# Refining a minibinder against a beta helix protein

Target, a right-handed beta helix domain-containing protein from Erysipelotrichales: MRVIKNQTFDEERALYGSNQVEIVGCQFDGDADGESACKECSNLIVNDCYFNLRYPFWHNHTLSIKESTLTENCRAALWYSSDITIDNTSMLGIKALRECHHVKINDCTIQSPEFGWSVDDIEMN

Starting minibinder, 90 residues: RKELIKAIAKLMKLVKGSKAKDVDKVELLFEDAVDEADDEVDLEKETRKKILKIMSEIDMLFHELRKGKNVKKIKKKIEERFNFILKILR

Computed backbone of the complex, before any changes:
């Protein structure tokens, strides 16, 4: 598994289509629009990362997010994604979940207007 | 609703005229339209869900279009799905 540490990305589709990657201490923020940074990823592990750009995880399959921050600018974060686990993470962006399947959320701070819609098999603690 | 119809019409024009190097830029604008479709509060939830599912199909077609094979056929499939969404929005 490739590990990406302590990088800042603001490029659109920065990590598009990655498979079996762990990102640690990374920031998705900057002057560019930077949308869809992690679109079409599979087996992605996100640890201690900061997401301030929109649509980062559309069309993900097997996604683990922990100890991270999805700011209010990180709107529509997880659309069309499946096998999602989110732990100890702040989720502030509007419309975080749409068309998702198998979602487990533990110990998260959620202030996401219209948080979840069209979500199959969701467990929240 | 009117703004979403305008966005789709613009996207259809851009897809028709696009070259392989332009596909990613067109798809980024498409993603904003997908976001906007979810905001159509005047539509029933089941209708919005149908639109979002069709838009997922279009996104997969953009993925294939990026590969540069069967371009004419793929563009036609994208246009057909956009037209279907427009029919729903009327």
């Amino acid at each position: 598994m490739r590990v990406i540490k302590n990088q800042t990305f603001d490029e659109e589709r920065a990590l598009y289509g990655s498979n079996q990657v762990e990102i640690v201490g990374c920031q998705f923020d900057g002057d560019a629009d930077g949308e869809s940074a992690c679109k079409e990823c599979s087996n992605l592990i996100v640890n201690d990362c900061y997401f301030n750009l929109r649509y980062p995880f559309w069309h993900n399959h097997t996604l683990s997010i922990k100890e991270s921050t999805l700011t209010e600018n990180c709107r529509a974060a997880l659309w069309y994604s499946s096998d999602i686990t989110i732990d100890n993470t702040s989720m502030l962006g509007i419309k975080a979940l749409r068309e998702c399947h198998h979602v487990k959320i533990n110990d998260c701070t959620i202030q996401s207007p219209e948080f979840g819609w069209s979500v199959d098999d969701i467990e929240m603690n | 609703r009117k703004e979403l119809i305008k966005a789709i019409a613009k996207l259809m024009k851009l897809v028709k005229g696009s070259k392989a190097k332009d596909v990613d830029k067109v798809e980024l604008l498409f993603e904003d339209a997908v976001d906007e479709a979810d905001d159509e509060v005047d539509l029933e939830k089941e209708t919005r869900k149908k639109i979002l599912k069709i838009m997922s199909e279009i996104d997969m077609l953009f993925h294939e279009l990026r590969k540069g094979k069967n371009v004419k056929k793929i563009k036609k499939k994208i246009e057909e799905r956009f037209n279907f969404i427009l029919k729903i929005l009327r």

The site lay in target loops, where aromatic residues (Y16, Y55, W58, W79, Y80, W117) mingled with basic ones (R13, K39, R54, R75, K95, R98) and acidic ones (E12, D33, E35, E99). The binder met it with helices 2 and 3. All structures and outcomes here were computed, and none was measured.

Each design was built from and compared with the best so far, called the working design. Replacements always refer to the binder, and were discarded unless described as kept.

## 1. D24Y, D32W and R66A

On helix 2, D24 grazed target R13, and D32 bonded with target R54 and Y55. R66, on helix 3, hydrogen-bonded to target Y16. Given these replacements, the binder was predicted to bind far worse. It could not be placed reliably, and no single replacement could be blamed.

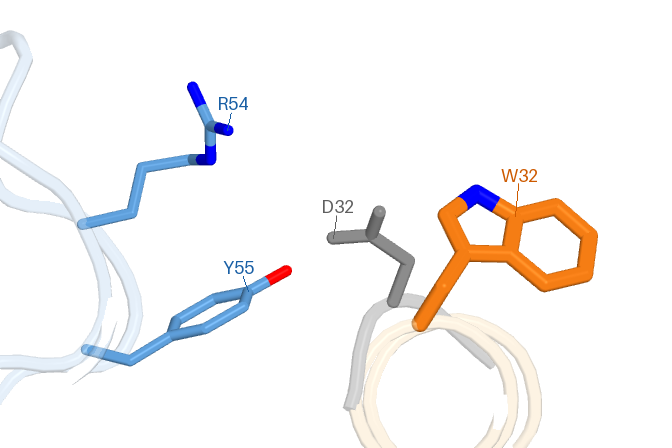
D32W near target R54 and Y55, with the old side chain gray, the new orange and target residues blue. Only one of the repeated predictions is pictured each time, with dashes for its possible hydrogen bonds; a bond that most other predictions lack is treated as absent in the text.

## 2. L28R, V34M and K45M

On helix 2, L28 touched target E12 and E35, and V34 lay against target W58, W79 and Y80. K45, on helix 3, rested on target W117. Together, the replacements pushed predicted binding downward. R28 formed a salt bridge with E12, but M34 lost W79 and M45 only brushed W117, so poorer aromatic packing may have outweighed the gain.

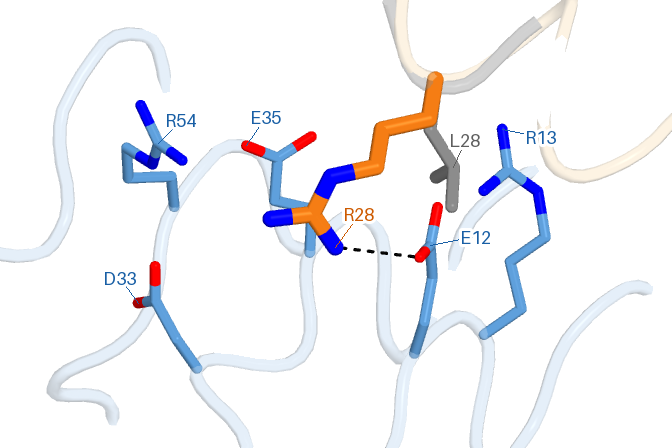
L28R near target E12, E35 and R54.

## 3. D32K, D35M and K53N

All these residues made salt bridges: D32 with target R54, D35 (helix 2) with target R75 and K95, and K53 (helix 3) with target E99. With the replacements in place, modelled binding was far weaker. K32 paired with target D33 and E35 but faced positive R54, M35 offered only packing, and N53 hardly reached E99. The original pairings were probably worth more.

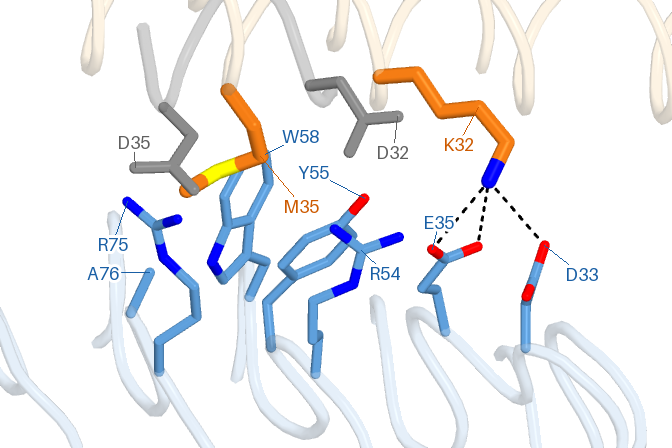
D35M and D32K near target E35, R54 and R75.

## 4. E27S, K49Y and K53N

E27, on helix 2, paired with target R13 and K39. On helix 3, K49 skimmed target E99, W117 and S118, while K53 paired with E99. The computed consequence was much worse binding. No dependable complex emerged, possibly because salt bridges were removed from both helices.

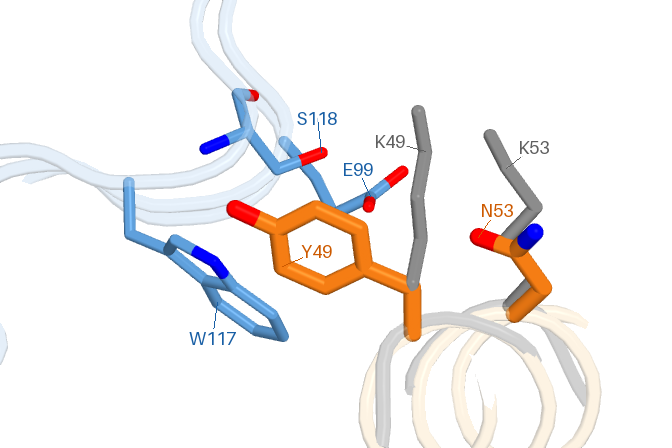
K53N and K49Y, laid onto the earlier pose, near target E99 and W117.

## 5. K49F

Binder K49, only loosely touching target E99, W117 and S118, became phenylalanine. Predicted binding was down against the working design. The ring settled against those residues, but binder K45 lost target W117 and binder H63 lost its packing with target Y16, which may have cost more than the ring added.

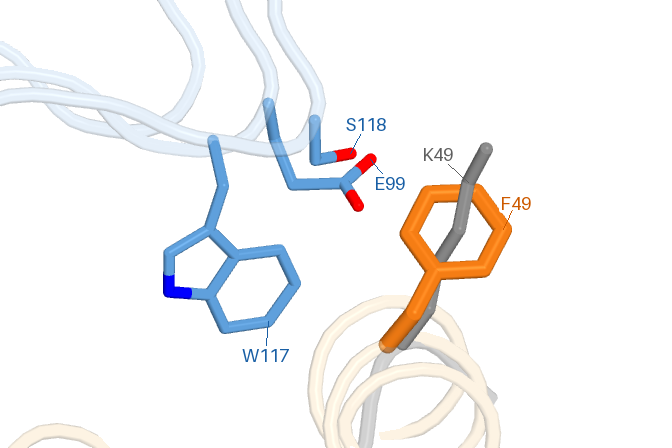
K49F near target E99, W117 and S118.

## 6. L28R

L28 held a hydrophobic side chain against acidic target E12 and E35. Given arginine there, the binder was predicted to bind better, and L28R was kept. R28 formed salt bridges with target E12, D33 and E35 and hydrogen-bonded to the D33 backbone. Matching this acidic patch apparently outweighed repulsion from target R54. This also implicated V34M, K45M or both in design 2.

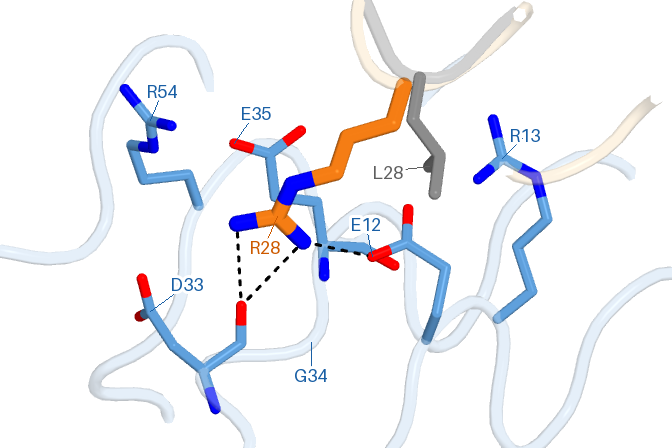
L28R near target E12, D33, E35 and R54.

## 7. E31Q, D59L and R66V

E31 (helix 2) paired with target R13 and K39, D59 (helix 3) bonded with target K39 and H59, and R66 lay against target Y16. The replacements drove predicted binding sharply downward. The binder's position became uncertain, perhaps because K39 lost acidic partners.

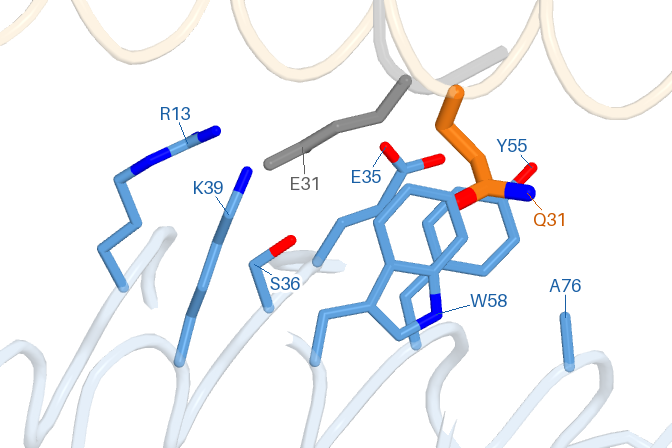
E31Q, laid onto the earlier pose, near target R13 and K39.

## 8. D59P

D59 made a salt bridge with target K39 and a hydrogen bond with target H59. With proline in place, modelled binding was far weaker, and no reliable arrangement was found. Proline cannot make those bonds and, lacking a backbone amide hydrogen, may also have distorted helix 3.

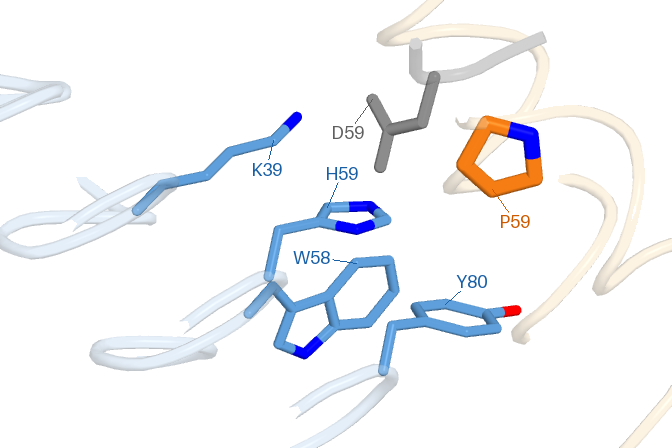
D59P near target K39 and H59.

## 9. S56M

The small S56, on helix 3, sat against target Y80. Methionine's predicted consequence was much worse binding. M56 still touched Y80, so the contacts did not explain the drop.

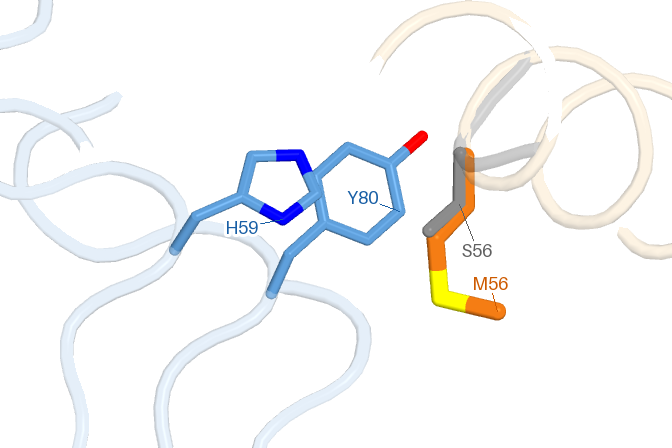
S56M near target H59 and Y80.

## 10. R28Y, D35I and R66V

R28 engaged the target's acidic patch, D35 its R75 and K95, and R66 its Y16. Computed binding was far down against the working design. Y28 hydrogen-bonded to target E12 and E35, I35 leaned on target Y55 and W58, and V66 had no lasting partner. Lost salt bridges, including binder D32's with target R54, probably contributed.

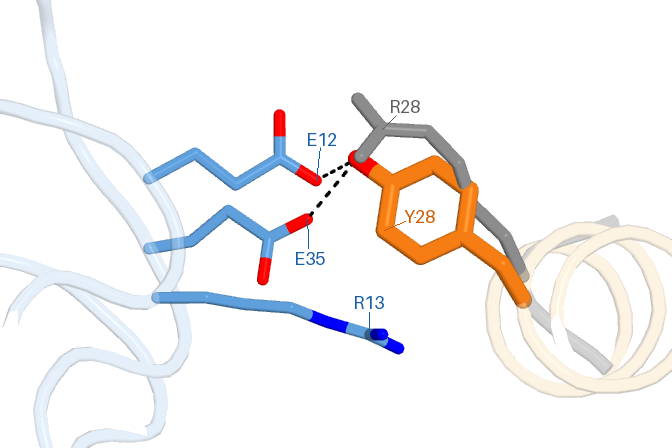
R28Y near target E12, R13 and E35, with the old binder laid onto the new pose.

## 11. E31L

Besides pairing with target R13 and K39, E31 hydrogen-bonded to target S36 and lay against Y55 and W58. Given leucine there, the binder was expected to bind far worse. No trustworthy complex resulted, suggesting that hydrophobic bulk could not substitute for the carboxylate.

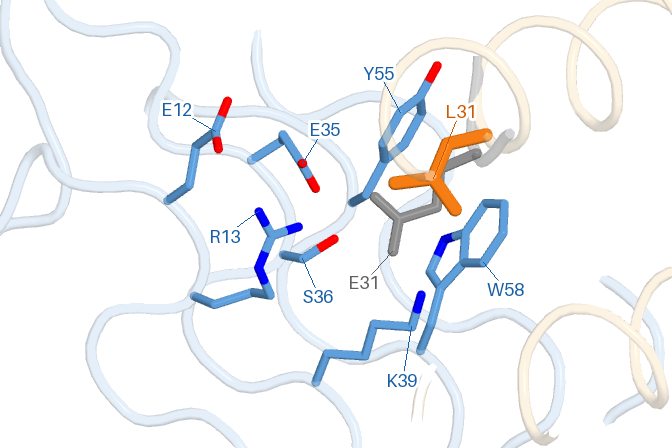
E31L near target R13, S36 and K39.

## 12. R28H, E31N and L52V

R28 paired with the target's acidic patch and E31 with its R13 and K39. L52, on helix 3, touched target Y80 and W117. The replacements pushed modelled binding steeply downward. H28 and N31 made hydrogen bonds without salt bridges, and V52 left W117 to lean on Y80. Neutral polar groups may have been poor substitutes for charges.

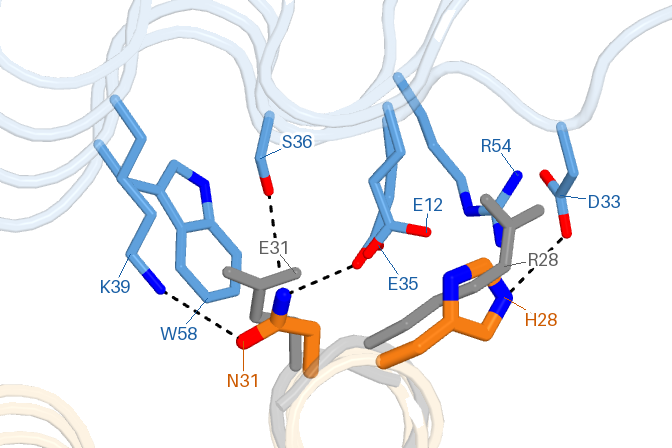
E31N and R28H near target D33, E35 and K39.

## 13. D24N, L52F and K53Q

In the working design, D24 paired with target R13, L52 touched target Y80 and W117, and K53 paired with target E99. With the replacements in place, predicted binding was stronger, and all were kept alongside L28R.

N24 touched target E12 and made a backbone hydrogen bond with R13. F52 retained the backbone bond to Y80 and lay against E99. Q53 had no steady partner, but binder R48 took over the salt bridge with E99, perhaps compensating. No replacement could be credited individually.

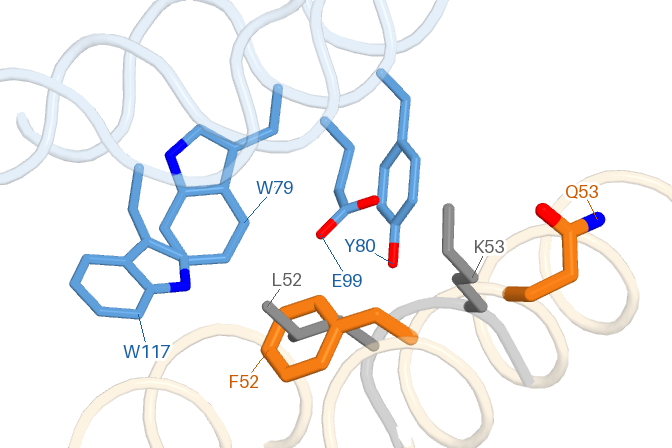
L52F and K53Q near target Y80, E99 and W117.

## 14. E27K

E27 rested against target R13 and paired with target K39. The predicted consequence of reversing its charge was much worse binding. The binder found no convincing position, plausibly because these basic neighbors repelled lysine.

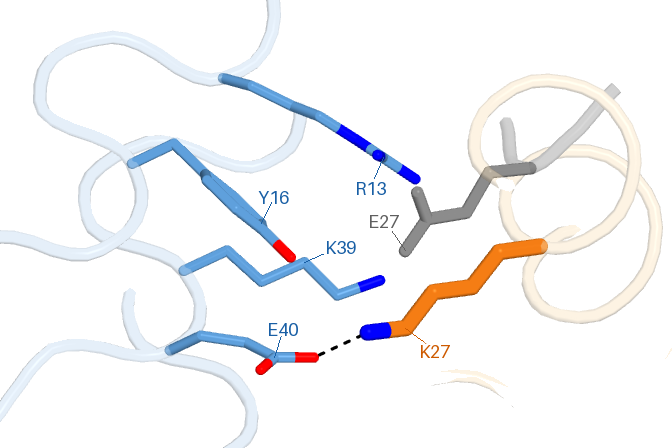
E27K near target R13 and K39.

## 15. D38E

D38, on helix 2, touched target W79 and paired with target K95 and R98. With glutamate, computed binding was far down, leaving no dependable complex. The charge was unchanged, so the extra methylene probably misplaced it.

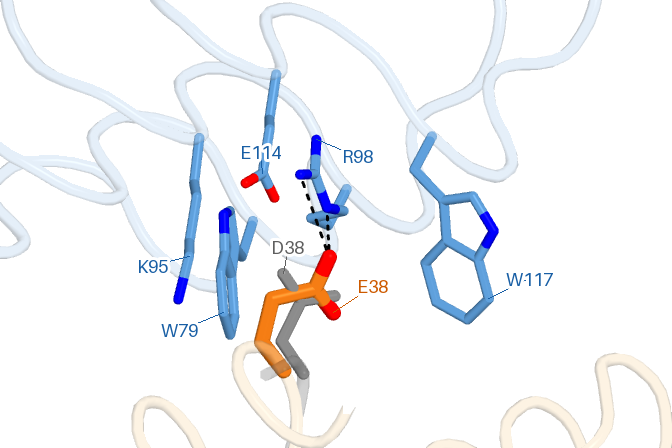
D38E near target W79, K95 and R98.

## 16. E31R, V34I and D35N

E31 paired with target R13 and K39, V34 touched target W58 and W79, and D35 paired with target R75 and K95. Given these replacements, the binder was predicted to bind far worse. Its placement was unresolved, though reversing one acid and neutralizing another likely suited this basic surface poorly.

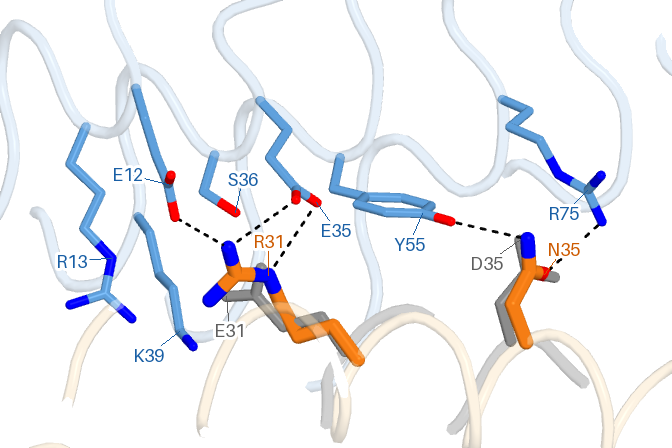
E31R and D35N near target R13, K39 and R75.

## 17. D38S, D59E and R66H

D38 engaged target K95 and R98, D59 target K39 and H59, and R66 target Y16. The replacements sent predicted binding far downward. Without a reliable structure, lost charge at binder position 38, added length at 59 and altered contact at 66 all remained possible causes.

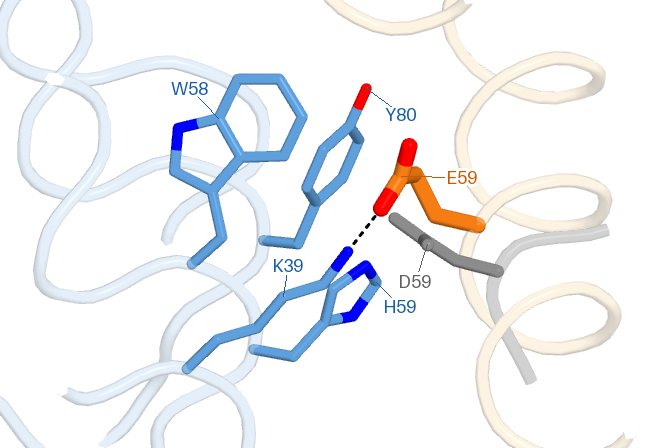
D59E near target K39 and H59.

## 18. F52W

F52 lay against target E99 and made a backbone hydrogen bond with target Y80. With tryptophan in place, modelled binding was far weaker. No clear binding mode emerged, perhaps because the larger ring did not fit.

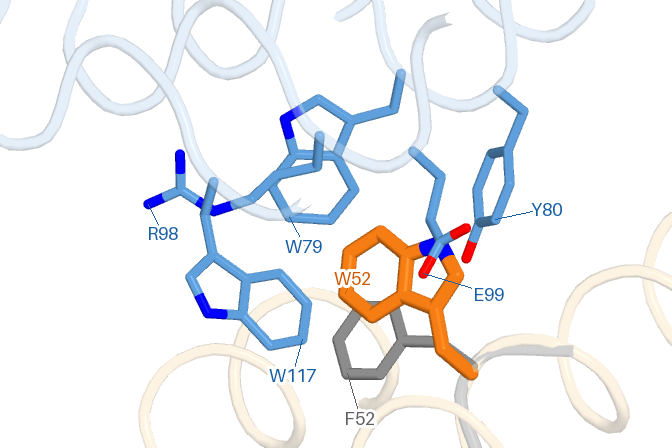
F52W near target Y80, E99 and W117.

## 19. E31D, D35E and H63W

E31 paired with target R13 and K39, D35 paired with target R75 and K95, and H63 (helix 3) hydrogen-bonded to target Y16. The computed consequence was much worse binding. D31 kept its salt bridges but lost target S36, binder E35 lost K95, and W63 touched Y16 without a hydrogen bond. Preserving charge apparently did not preserve geometry.

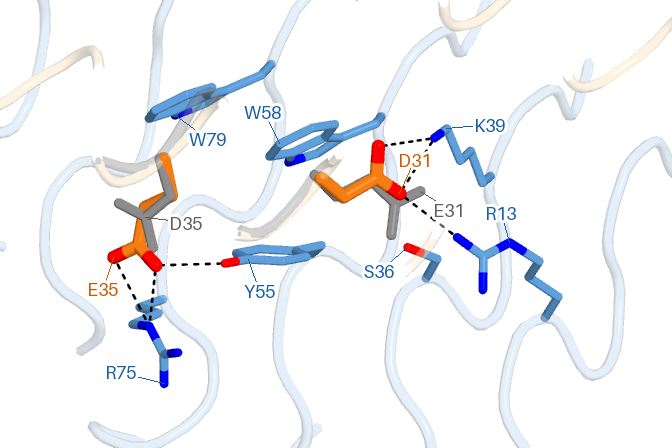
E31D and D35E near target S36, K39 and R75.

## What this target wants from a binder

Design 13 was the best overall. It carried D24N, L28R, L52F and K53Q, and was predicted to bind far better than the start, with a confidently modelled interface.

Final sequence: RKELIKAIAKLMKLVKGSKAKDVNKVERLFEDAVDEADDEVDLEKETRKKIFQIMSEIDMLFHELRKGKNVKKIKKKIEERFNFILKILR

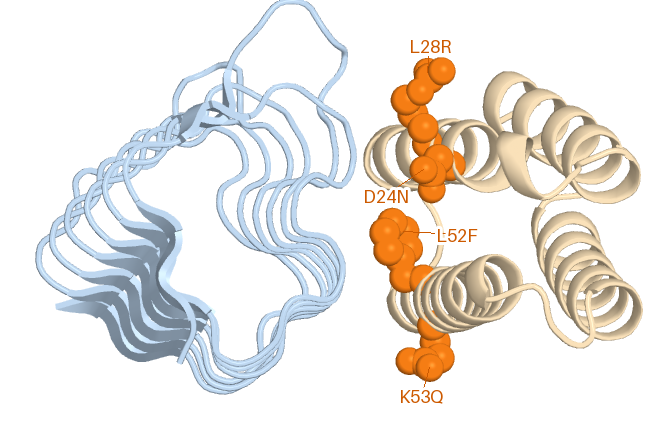
The final complex, with the target pale blue, the binder pale orange and changed side chains as orange spheres.

The predictions favored an acidic helix 2, with binder E27, E31, D32, D35, D38 and D39 facing the target's basic residues, joined by D59 from helix 3. Single replacements supported this at positions 27, 31, 38 and, less cleanly because proline was used, 59. Arginine at 28, facing target D33 and E35, gave the only gain traced to one replacement.

Elsewhere on the binder, the predictions favored serine over methionine at 56 and phenylalanine over tryptophan at 52. V34, H63 and R66 met target aromatics but were never varied alone, and N24, F52 and Q53 helped as a group. The predictions argued against removing or reversing the central acids, adding an aromatic ring at 49, and treating aspartate and glutamate as interchangeable.